The target is DASH complex subunit DAD4, from Spathaspora.

Target sequence: MDDPFEKEQNLLRARIISRMETLNESMATMNKNLQEINRKNLEIENVTRMWSNYMRYSDQFSKVNETPSGQTRAREQEEQ

Starting minibinder: MVKKLKELIKEKVKEFLEENRELVKDYIEKKAELMKLLGFSDEAIAKFKNKVLSESERLMSRVRNGGFDFVTEDLDELEELES

Predicted starting complex, target first:
């Protein structure tokens, strides 16, 4: 039966399914970005811990070398 | 049925976008703090923040404007045809 109303509804349902697929793909792309951000956050935590340990070690040596005149090396760590 | 589907999609997209905002905010804060410790300039830190925010907004815009809005419009139309 070629009901024009039923044809219109079926075309709309097909378009909705197609557009839901597009929405799902864009959400999947965003989910990959979120996973990468989570990985980077874990890496930042590790680097921050290593840097804090290094600074504690460096401060120990700086105190031995008379700190007031020895604070000229702060700019060498801009590489990250 | 259509109304329930529309509500479910709205909830899922809303939660997903909010999760993205929270993770991006946390990443920016943590990396900016690390950049300060490493001696990066305020200009370099601002450039980093803008790059991440711009990419995040691009992805959220694709979800919202490129998908969710179209699906919602079609579901509203279908709901009217069924009522």
């Amino acid at each position: 039966m070629d009901d024009p109303f039923e044809k219109e509804q079926n075309l709309l349902r097909a378009r909705i399914i197609s557009r839901m697929e597009t929405l799902n793909e864009s959400m999947a792309t965003m989910n990959k970005n979120l996973q990468e951000i989570n990985r980077k956050n874990l890496e930042i935590e590790n680097v921050t811990r290593m840097w804090s340990n290094y600074m504690r070690y460096s401060d120990q040596f700086s105190k031995v070398n008379e700190t007031p005149s020895g604070q000229t090396r702060a700019r060498e760590q801009e590489e990250q | 049925m259509v109304k329930k589907l529309k509500e479910l999609i709205k909830e899922k997209v809303k939660e997903f976008l909010e999760e993205n905002r929270e993770l991006v905010k946390d990443y920016i804060e943590k990396k900016a703090e690390l950049m300060k410790l490493l001696g990066f300039s305020d200009e370099a830190i601002a450039k980093f923040k803008n790059k991440v925010l711009s990419e995040s907004e691009r992805l959220m815009s694709r979800v919202r404007n490129g998908g969710f809005d179209f699906v919602t419009e079609d579901l509203d139309e279908l709901e009217e045809l069924e009522s």

Every structure here was computed, and the effect of each change was inferred from those predictions rather than measured.

## Variant 1: Leu34Tyr/Leu81Asn

We began with the starting design as the parent. Leu34, on the binder's first helix, rested against target Val47, while Leu81, on its second helix, touched target Phe5 and Gln9. With Leu34Tyr/Leu81Asn introduced, the predicted affinity held roughly steady, and the parent stayed. Tyr34 still reached Val47. Asn81 left Phe5 but hydrogen-bonded to Gln9, so a polar contact may have made up for a hydrophobic one.

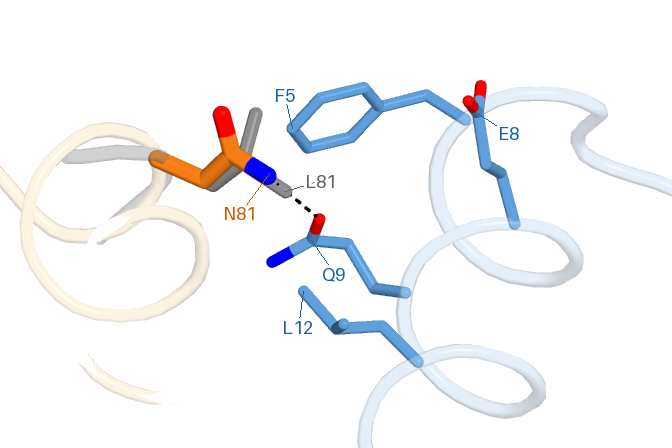
Leu81Asn is shown beside target Phe5, Glu8, Gln9 and Leu12, with the old side chain gray, the new one orange and the target's residues blue. Dashes in these pictures mark polar contacts in a single prediction; some don't hold up in repeat predictions, and the text doesn't count them.

## Variant 2: Tyr27His/Leu78Met

Binder Tyr27, in the first helix, lay across target Ile37, Lys40, Asn41 and Ile44. Leu78, in the second, met target Leu12, Arg13 and Ile16. Tyr27His/Leu78Met had little effect on predicted binding and was not kept. The smaller histidine ring lost Ile44 but hydrogen-bonded to Asn41, and Met78 retained the leucine's partners. Binder Glu82 lost its salt bridge to Arg13. Both replacements apparently preserved enough of the original fit.

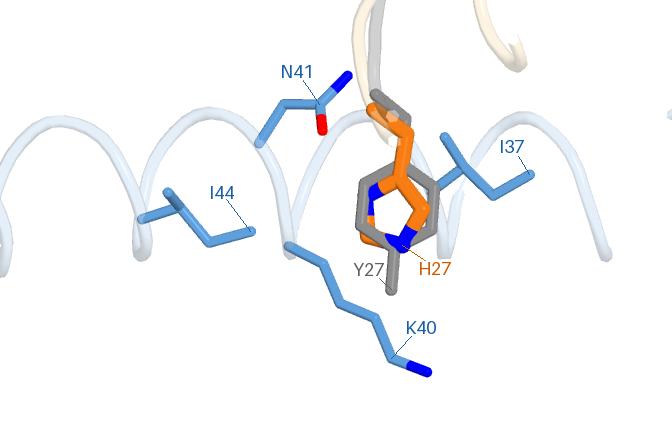
Tyr27His is shown with target Ile37, Lys40, Asn41 and Ile44.

## Variant 3: Leu38Ala

Next came Leu38Ala, late in the binder's first helix, where the leucine leaned on target Trp51. Per the model, binding moved neither up nor down, so the parent remained. Ala38 had no lasting contact with the target. Binder Leu37 also left Trp51, and Asp26 lost its hydrogen bond to target Asn41, while Arg62 picked up target Ser26. The Trp51 contact therefore seemed dispensable in this parent.

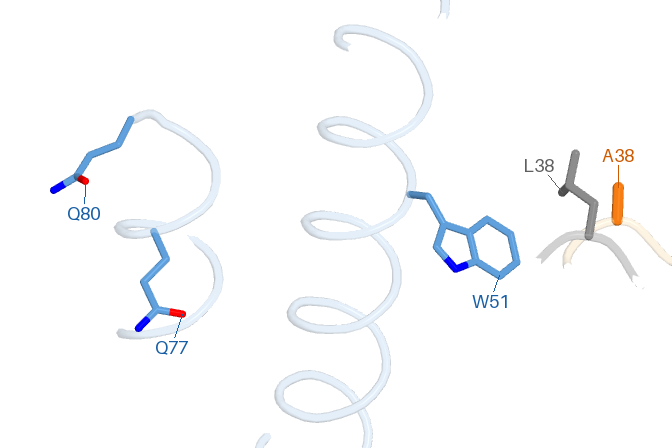
Leu38Ala is shown with target Trp51, Gln77 and Gln80.

## Variant 4: Val13Thr/Lys30Ile

In the binder's first helix, Val13 only grazed target Leu23 and Met27, and Lys30 formed a salt bridge with target Glu45. Judged against the parent, the Val13Thr/Lys30Ile variant's predicted hold was looser, and it was dropped. The model could not place it reliably, leaving no new contacts to read. A hydroxyl near hydrophobic residues or the missing positive charge could have been responsible, though later variants lost that salt bridge without always suffering.

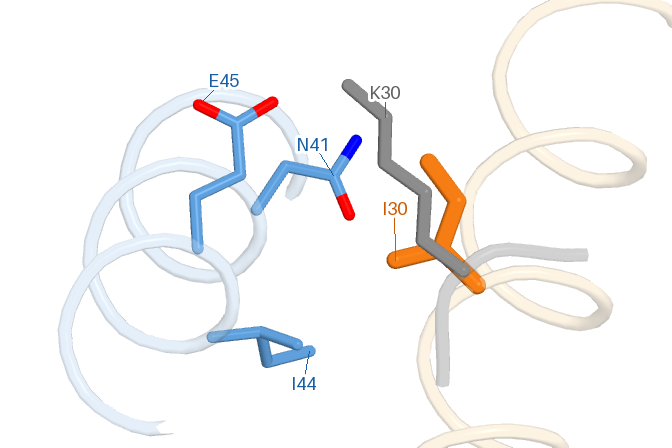
Lys30Ile is shown with target Asn41, Ile44 and Glu45.

## Variant 5: Gly67Trp/Asp74Tyr

On the second helix, binder Gly67 had only a glancing contact with target Leu23. Asp74 sat against target Leu12, Ile16 and Arg19 and formed salt bridges with Arg15 and Arg19. With Gly67Trp/Asp74Tyr introduced, the predicted affinity fell, and the parent stayed. The binding arrangement was again uncertain. Tyrosine cannot balance the arginines' charge, and a tryptophan in glycine's place may have crowded the interface, so either change could explain the drop.

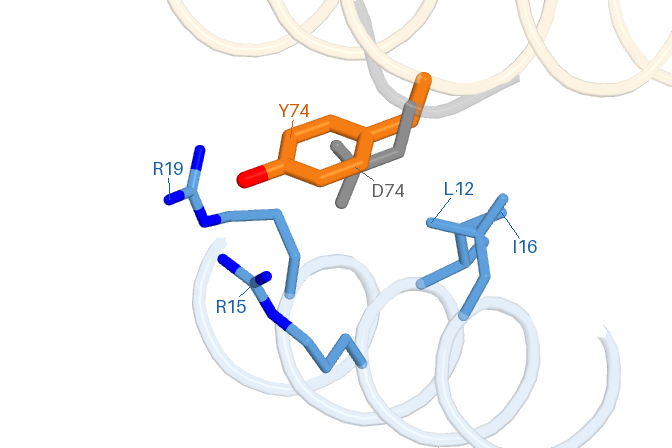
Asp74Tyr is shown with target Leu12, Arg15, Ile16 and Arg19.

## Variant 6: Asp26Glu/Leu38Met

Back on the first helix, binder Asp26 hydrogen-bonded to target Asn41, and Leu38 touched target Trp51. Asp26Glu/Leu38Met improved predicted binding, and this variant became the parent. Glu26 lay against Asn41 without the hydrogen bond, and Met38 stayed on Trp51. Binder Leu34 gained target Thr48, while Tyr27 no longer nestled against Asn41. The longer, more flexible side chains may have let the helix settle more comfortably, but neither change could be credited alone.

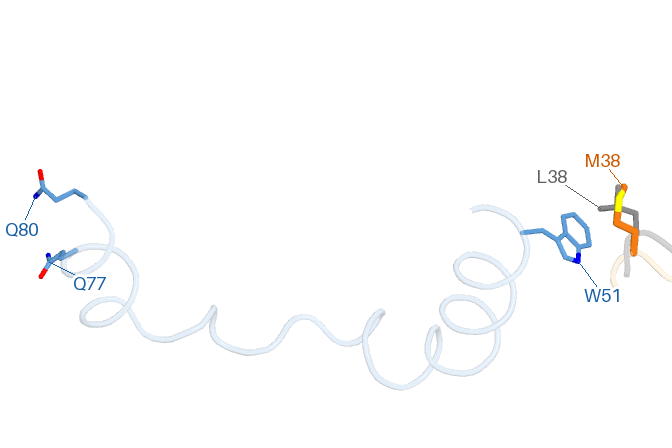
Leu38Met is shown with target Trp51, Gln77 and Gln80.

## Variant 7: Leu34Phe

Binder Leu34 now touched both Val47 and Thr48 of the target. Per the model, Leu34Phe moved binding downward, so the leucine was retained. Phe34 reached only Val47, and binder Leu37 lost a backbone hydrogen bond with target Trp51. The flat ring probably fitted this spot less well than branched leucine. Tyrosine had been tolerated here, but alongside another change and in a parent that had no Thr48 contact to lose.

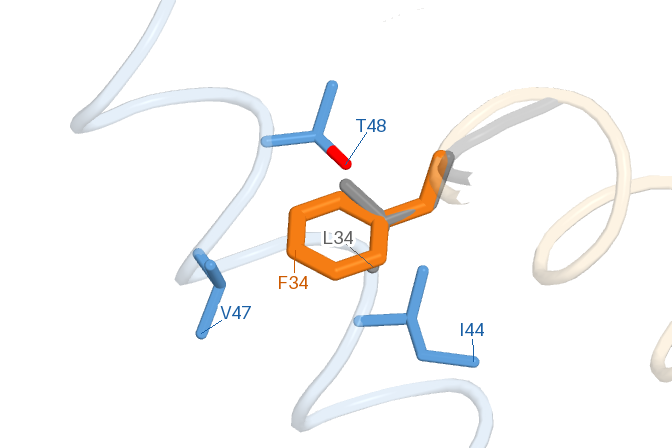
Leu34Phe is shown with target Ile44, Val47 and Thr48, the old binder laid onto the new pose.

## Variant 8: Lys31Gly/Phe70Ala

Binder Lys31, in the first helix, ran alongside target Ile44, and Phe70, in the second, lay against target Arg19. The Lys31Gly/Phe70Ala variant's modelled hold was looser than the parent's, and it was set aside. Gly31 scarcely reached Ile44. Ala70 still touched Arg19, but a methyl group offers an arginine far less surface than an aromatic ring does. That loss was a plausible cause, although glycine can also destabilize a helix.

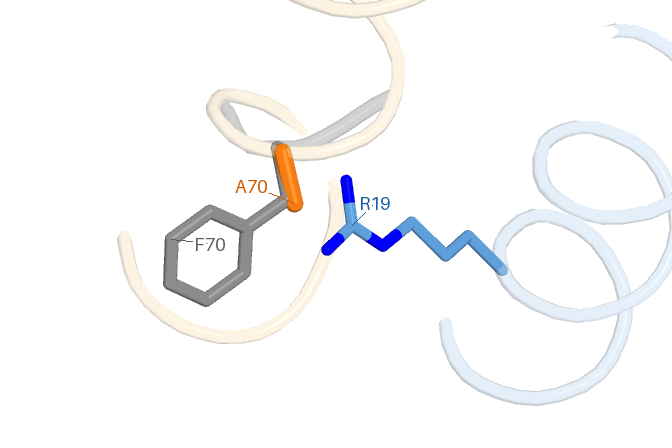
Phe70Ala is shown with target Arg19, the old binder superimposed on the new pose.

## Variant 9: Asp74Phe/Leu81Gly

Binder Asp74 still paired with target Arg15 and Arg19. Further along, Leu81 touched target Glu8 and Gln9, with a backbone hydrogen bond to the latter. With Asp74Phe/Leu81Gly introduced, the predicted affinity fell sharply, and the parent stayed. No dependable bound structure emerged. Both variants that replaced Asp74 with an uncharged ring had fared poorly, suggesting that the arginines favored an acidic partner. Each carried a second change, however, and glycine at 81 may have added to this loss.

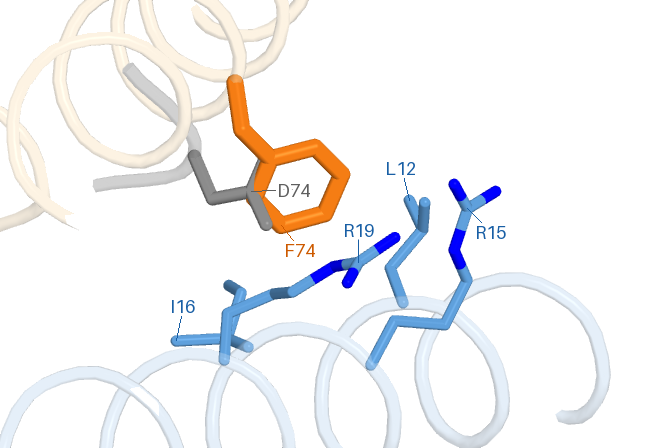
Asp74Phe is shown with target Leu12, Arg15, Ile16 and Arg19.

## Variant 10: Phe16Leu

Phe16, on the binder's first helix, spread over target Met27, Met30, Asn31 and Leu34. Phe16Leu improved predicted binding and was carried forward. Leu16 kept to the methionines. Binder Val13 now met Met27 and binder Glu19 met target Leu34, although Leu59 left Met30. A smaller hydrophobic side chain probably gave its neighbors room to approach, a reminder that the residue with the widest reach need not fit best.

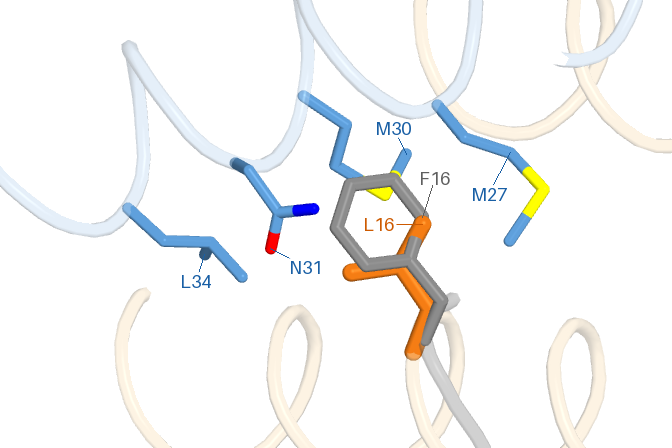
Phe16Leu is shown with target Met27, Met30, Asn31 and Leu34.

## Variant 11: Leu23Tyr

The binder's Leu23, midway along the first helix, touched the target's Leu34. Per the model, Leu23Tyr left binding about where it was, and the change was not adopted. Tyr23 extended to target Ile37 and Asn38 as well, and binder Val13 gained target Leu23. The site evidently had room for a ring, but the contacts did not explain why the broader coverage brought no benefit.

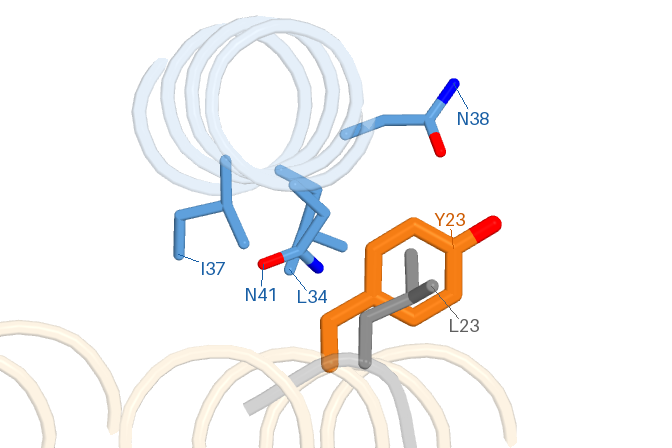
Leu23Tyr is shown with target Leu34, Ile37, Asn38 and Asn41.

## Variant 12: Asn20Tyr/Leu23Ala

Binder Asn20 sat against target Met30 and Leu34, and binder Leu23, a turn away, shared that leucine. Judged against the parent, the Asn20Tyr/Leu23Ala variant's predicted hold was firmer, making it the new parent. Tyr20 covered Met30 and Leu34, while Ala23 gave up Leu34 and made a backbone hydrogen bond with target Asn41. Binder Val13 gained target Leu23, and Leu59 returned to Met30. A ring likely suited this hydrophobic patch better than an amide, perhaps with alanine making room, though the changes were not tested separately.

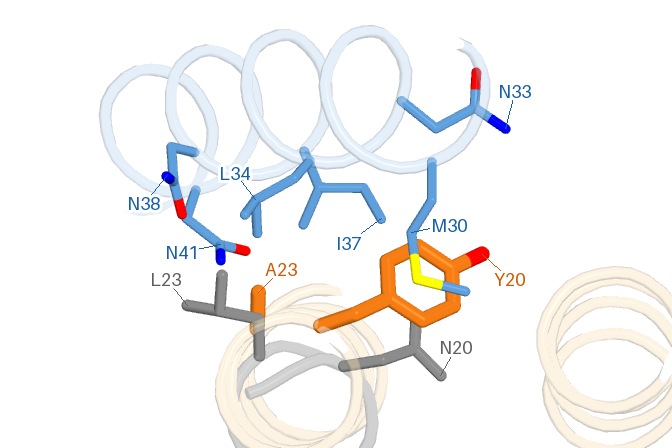
Asn20Tyr/Leu23Ala is shown with target Met30, Asn33, Leu34, Ile37, Asn38 and Asn41.

## Variant 13: Lys31Gly/Glu82Leu

Binder Lys31 still touched target Ile44, and Glu82, at the end of the second helix, formed a salt bridge with target Arg13. With Lys31Gly/Glu82Leu introduced, the computed affinity held about steady, and the parent remained. Gly31 only brushed Ile44, and Leu82 hardly reached target Gln9 or Arg13. Binder Tyr20 added contact and a hydrogen bond with target Asn33. Since glycine at 31 was tolerated here, Phe70Ala became the likelier cause of the drop in variant 8, although the parents differed.

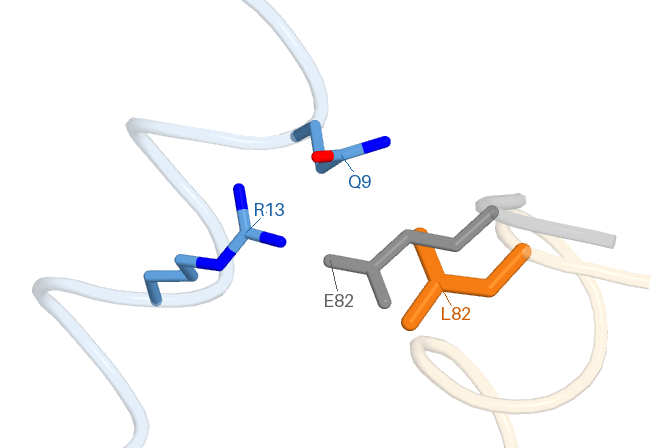
Glu82Leu is shown with target Gln9 and Arg13.

## Variant 14: Lys30Arg/Leu34Glu

Binder Lys30 paired with target Glu45, and binder Leu34 by now sat among target Ile44, Val47 and Thr48. Lys30Arg/Leu34Glu weakened predicted binding and was discarded. Arg30 kept the salt bridge, touched Asn41 and Ile44, and hydrogen-bonded to the Asn41 backbone. Glu34 found no stable partner. Binder Tyr20 also lost target Leu34, and Leu59 lost target Asn33. Because the arginine stayed well engaged, the likelier problem was a charge facing a largely nonpolar patch.

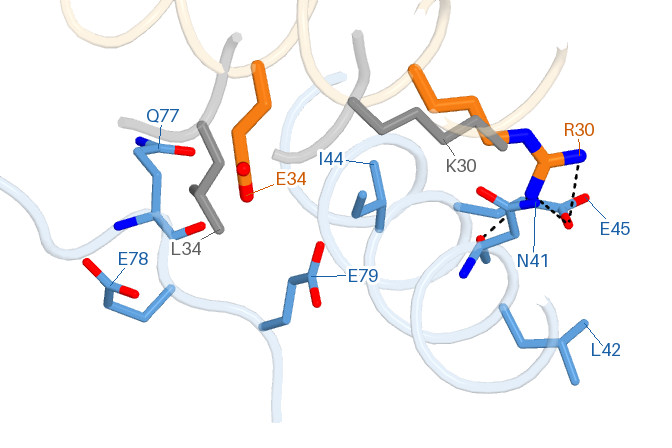
Lys30Arg/Leu34Glu is shown with target residues including Asn41, Leu42, Ile44 and Glu45.

## Variant 15: Glu26Tyr/Val71Ile

Binder Glu26 rested on target Asn41, while Val71, in the second helix, touched target Arg19 and Met20. Per the model, binding after Glu26Tyr/Val71Ile moved downward, so the parent stayed. Tyr26 remained on Asn41, and Ile71 added target Leu23. Binder Tyr20 gained target Asn33. Tyr27 came against Asn41 but lost its backbone hydrogen bond there, and Lys30 lost its salt bridge to Glu45. Extra bulk at either site may have shifted the binder, but the contacts did not settle the cause.

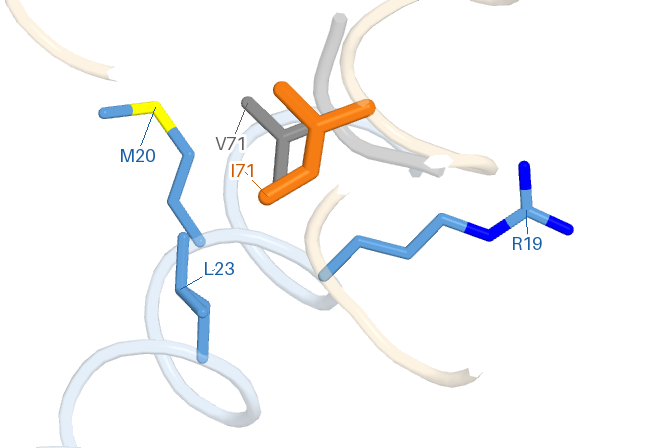
Val71Ile is shown with target Arg19, Met20 and Leu23.

## Variant 16: Leu17Phe/Tyr27Arg

In the first helix, binder Leu17 touched target Met30. Tyr27 lay against target Lys40 and Ile44 and had a backbone hydrogen bond with Asn41. The Leu17Phe/Tyr27Arg variant's predicted hold was neither firmer nor looser, and it was not kept. Phe17 stayed on Met30. Arg27 retained the backbone bond and touched Ile37, but brought its positive charge near Lys40. Binder Tyr20 hydrogen-bonded to target Asn33, while Val13 and Arg62 lost target Leu23 and Ser26, respectively. Gains and losses may simply have cancelled.

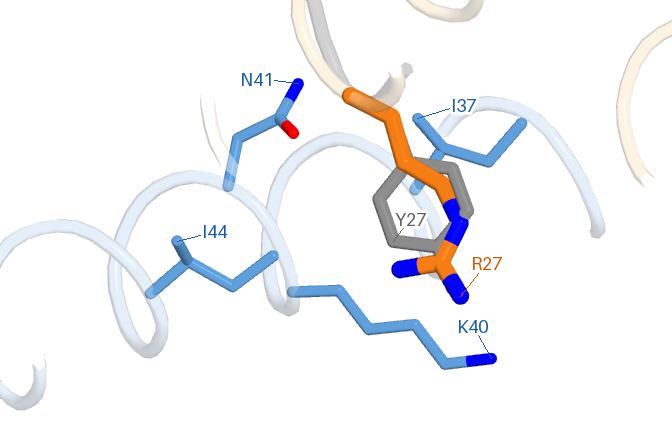
Tyr27Arg is shown with target Ile37, Lys40, Asn41 and Ile44.

## Variant 17: Glu82Asn

Glu82Asn altered the binder residue that formed a salt bridge with target Arg13. With this change introduced, the predicted affinity held steady, and the parent remained. Asn82 hydrogen-bonded to target Gln9 instead. Together with the leucine tried earlier, this suggested that the bridge contributed little, as is common for charges at an exposed helix end.

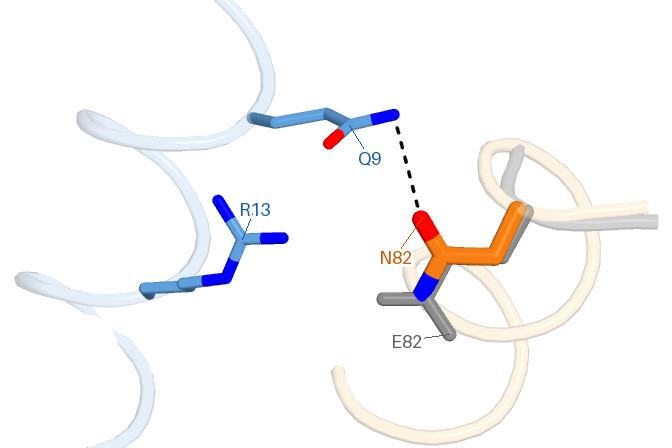
Glu82Asn is shown with target Gln9 and Arg13.

## Variant 18: Leu59Glu

Binder Leu59, in the second helix, touched target Met30 and Asn33. Leu59Glu had no appreciable effect on predicted binding and was not carried forward. Glu59 kept both neighbors and added a hydrogen bond to Asn33, while binder Arg62 left target Ser26. Unlike the glutamate at binder position 34, this one found a polar partner, which probably helped the site accept a charge.

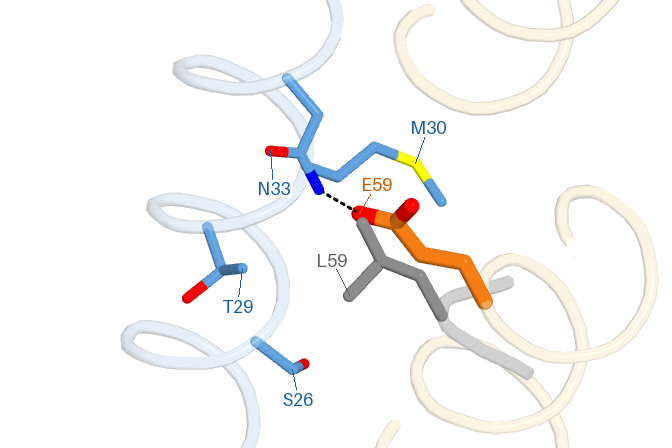
Leu59Glu is shown with target Ser26, Thr29, Met30 and Asn33.

## Variant 19: Glu19Met/Glu26Trp

On the first helix, binder Glu19 touched target Leu34, and Glu26 touched target Asn41. Per the model, binding after Glu19Met/Glu26Trp moved neither up nor down, and the parent stayed. Both new residues kept those partners. As in variant 15, binder Tyr27 lost its backbone bond with Asn41 and Lys30 lost its bridge to Glu45. Those losses alone were thus unlikely to explain the earlier drop, which cast some suspicion on Val71Ile, unless Met19 compensated here.

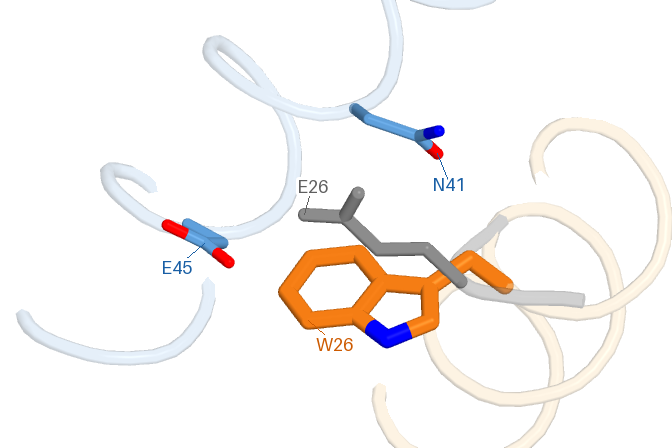
Glu26Trp is shown with target Asn41 and Glu45.

## What the target favored

The best design overall was variant 12, carrying Phe16Leu/Asn20Tyr/Leu23Ala/Asp26Glu/Leu38Met. It was predicted to bind far better than the starting design, with a confidently modelled interface.

Final sequence: MVKKLKELIKEKVKELLEEYREAVKEYIEKKAELMKLMGFSDEAIAKFKNKVLSESERLMSRVRNGGFDFVTEDLDELEELES

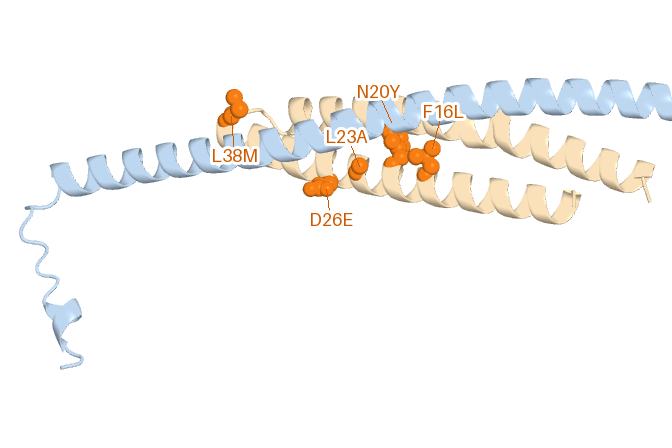
The final complex is shown with the target pale blue, the binder pale orange and the side chains that differ from the start as orange spheres.

The predictions favored a binder whose two helices covered a long stretch of helical target. At the center, target Met27, Met30 and Leu34 were met by hydrophobic side chains, including binder Val13, Leu16, Leu17, Met60 and Val63. Leucine was preferred to phenylalanine at binder position 16, and tyrosine at 20 did well in combination with alanine at 23.

Toward target Ile44, Val47 and Thr48, leucine was the favored residue at binder position 34. Glutamate at 26 and methionine at 38 helped as a pair, facing target Asn41 and Trp51. In the other direction, the predictions supported an acid at binder position 74 for target Arg15 and Arg19, and probably a ring at 70. Binder Val71, Leu75 and Leu78 covered the nearby hydrophobic surface. Binder positions 27, 59 and 82 were more forgiving.

The predictions argued against phenylalanine or an unpartnered charge at binder position 34 and, on the evidence of paired changes, against replacing Asp74 with an aromatic residue or trimming Phe70. Added bulk and extra contacts were not reliably rewarded. What the predictions favored was well-fitted hydrophobic side chains along the target's nonpolar face, with charges placed where they had a partner.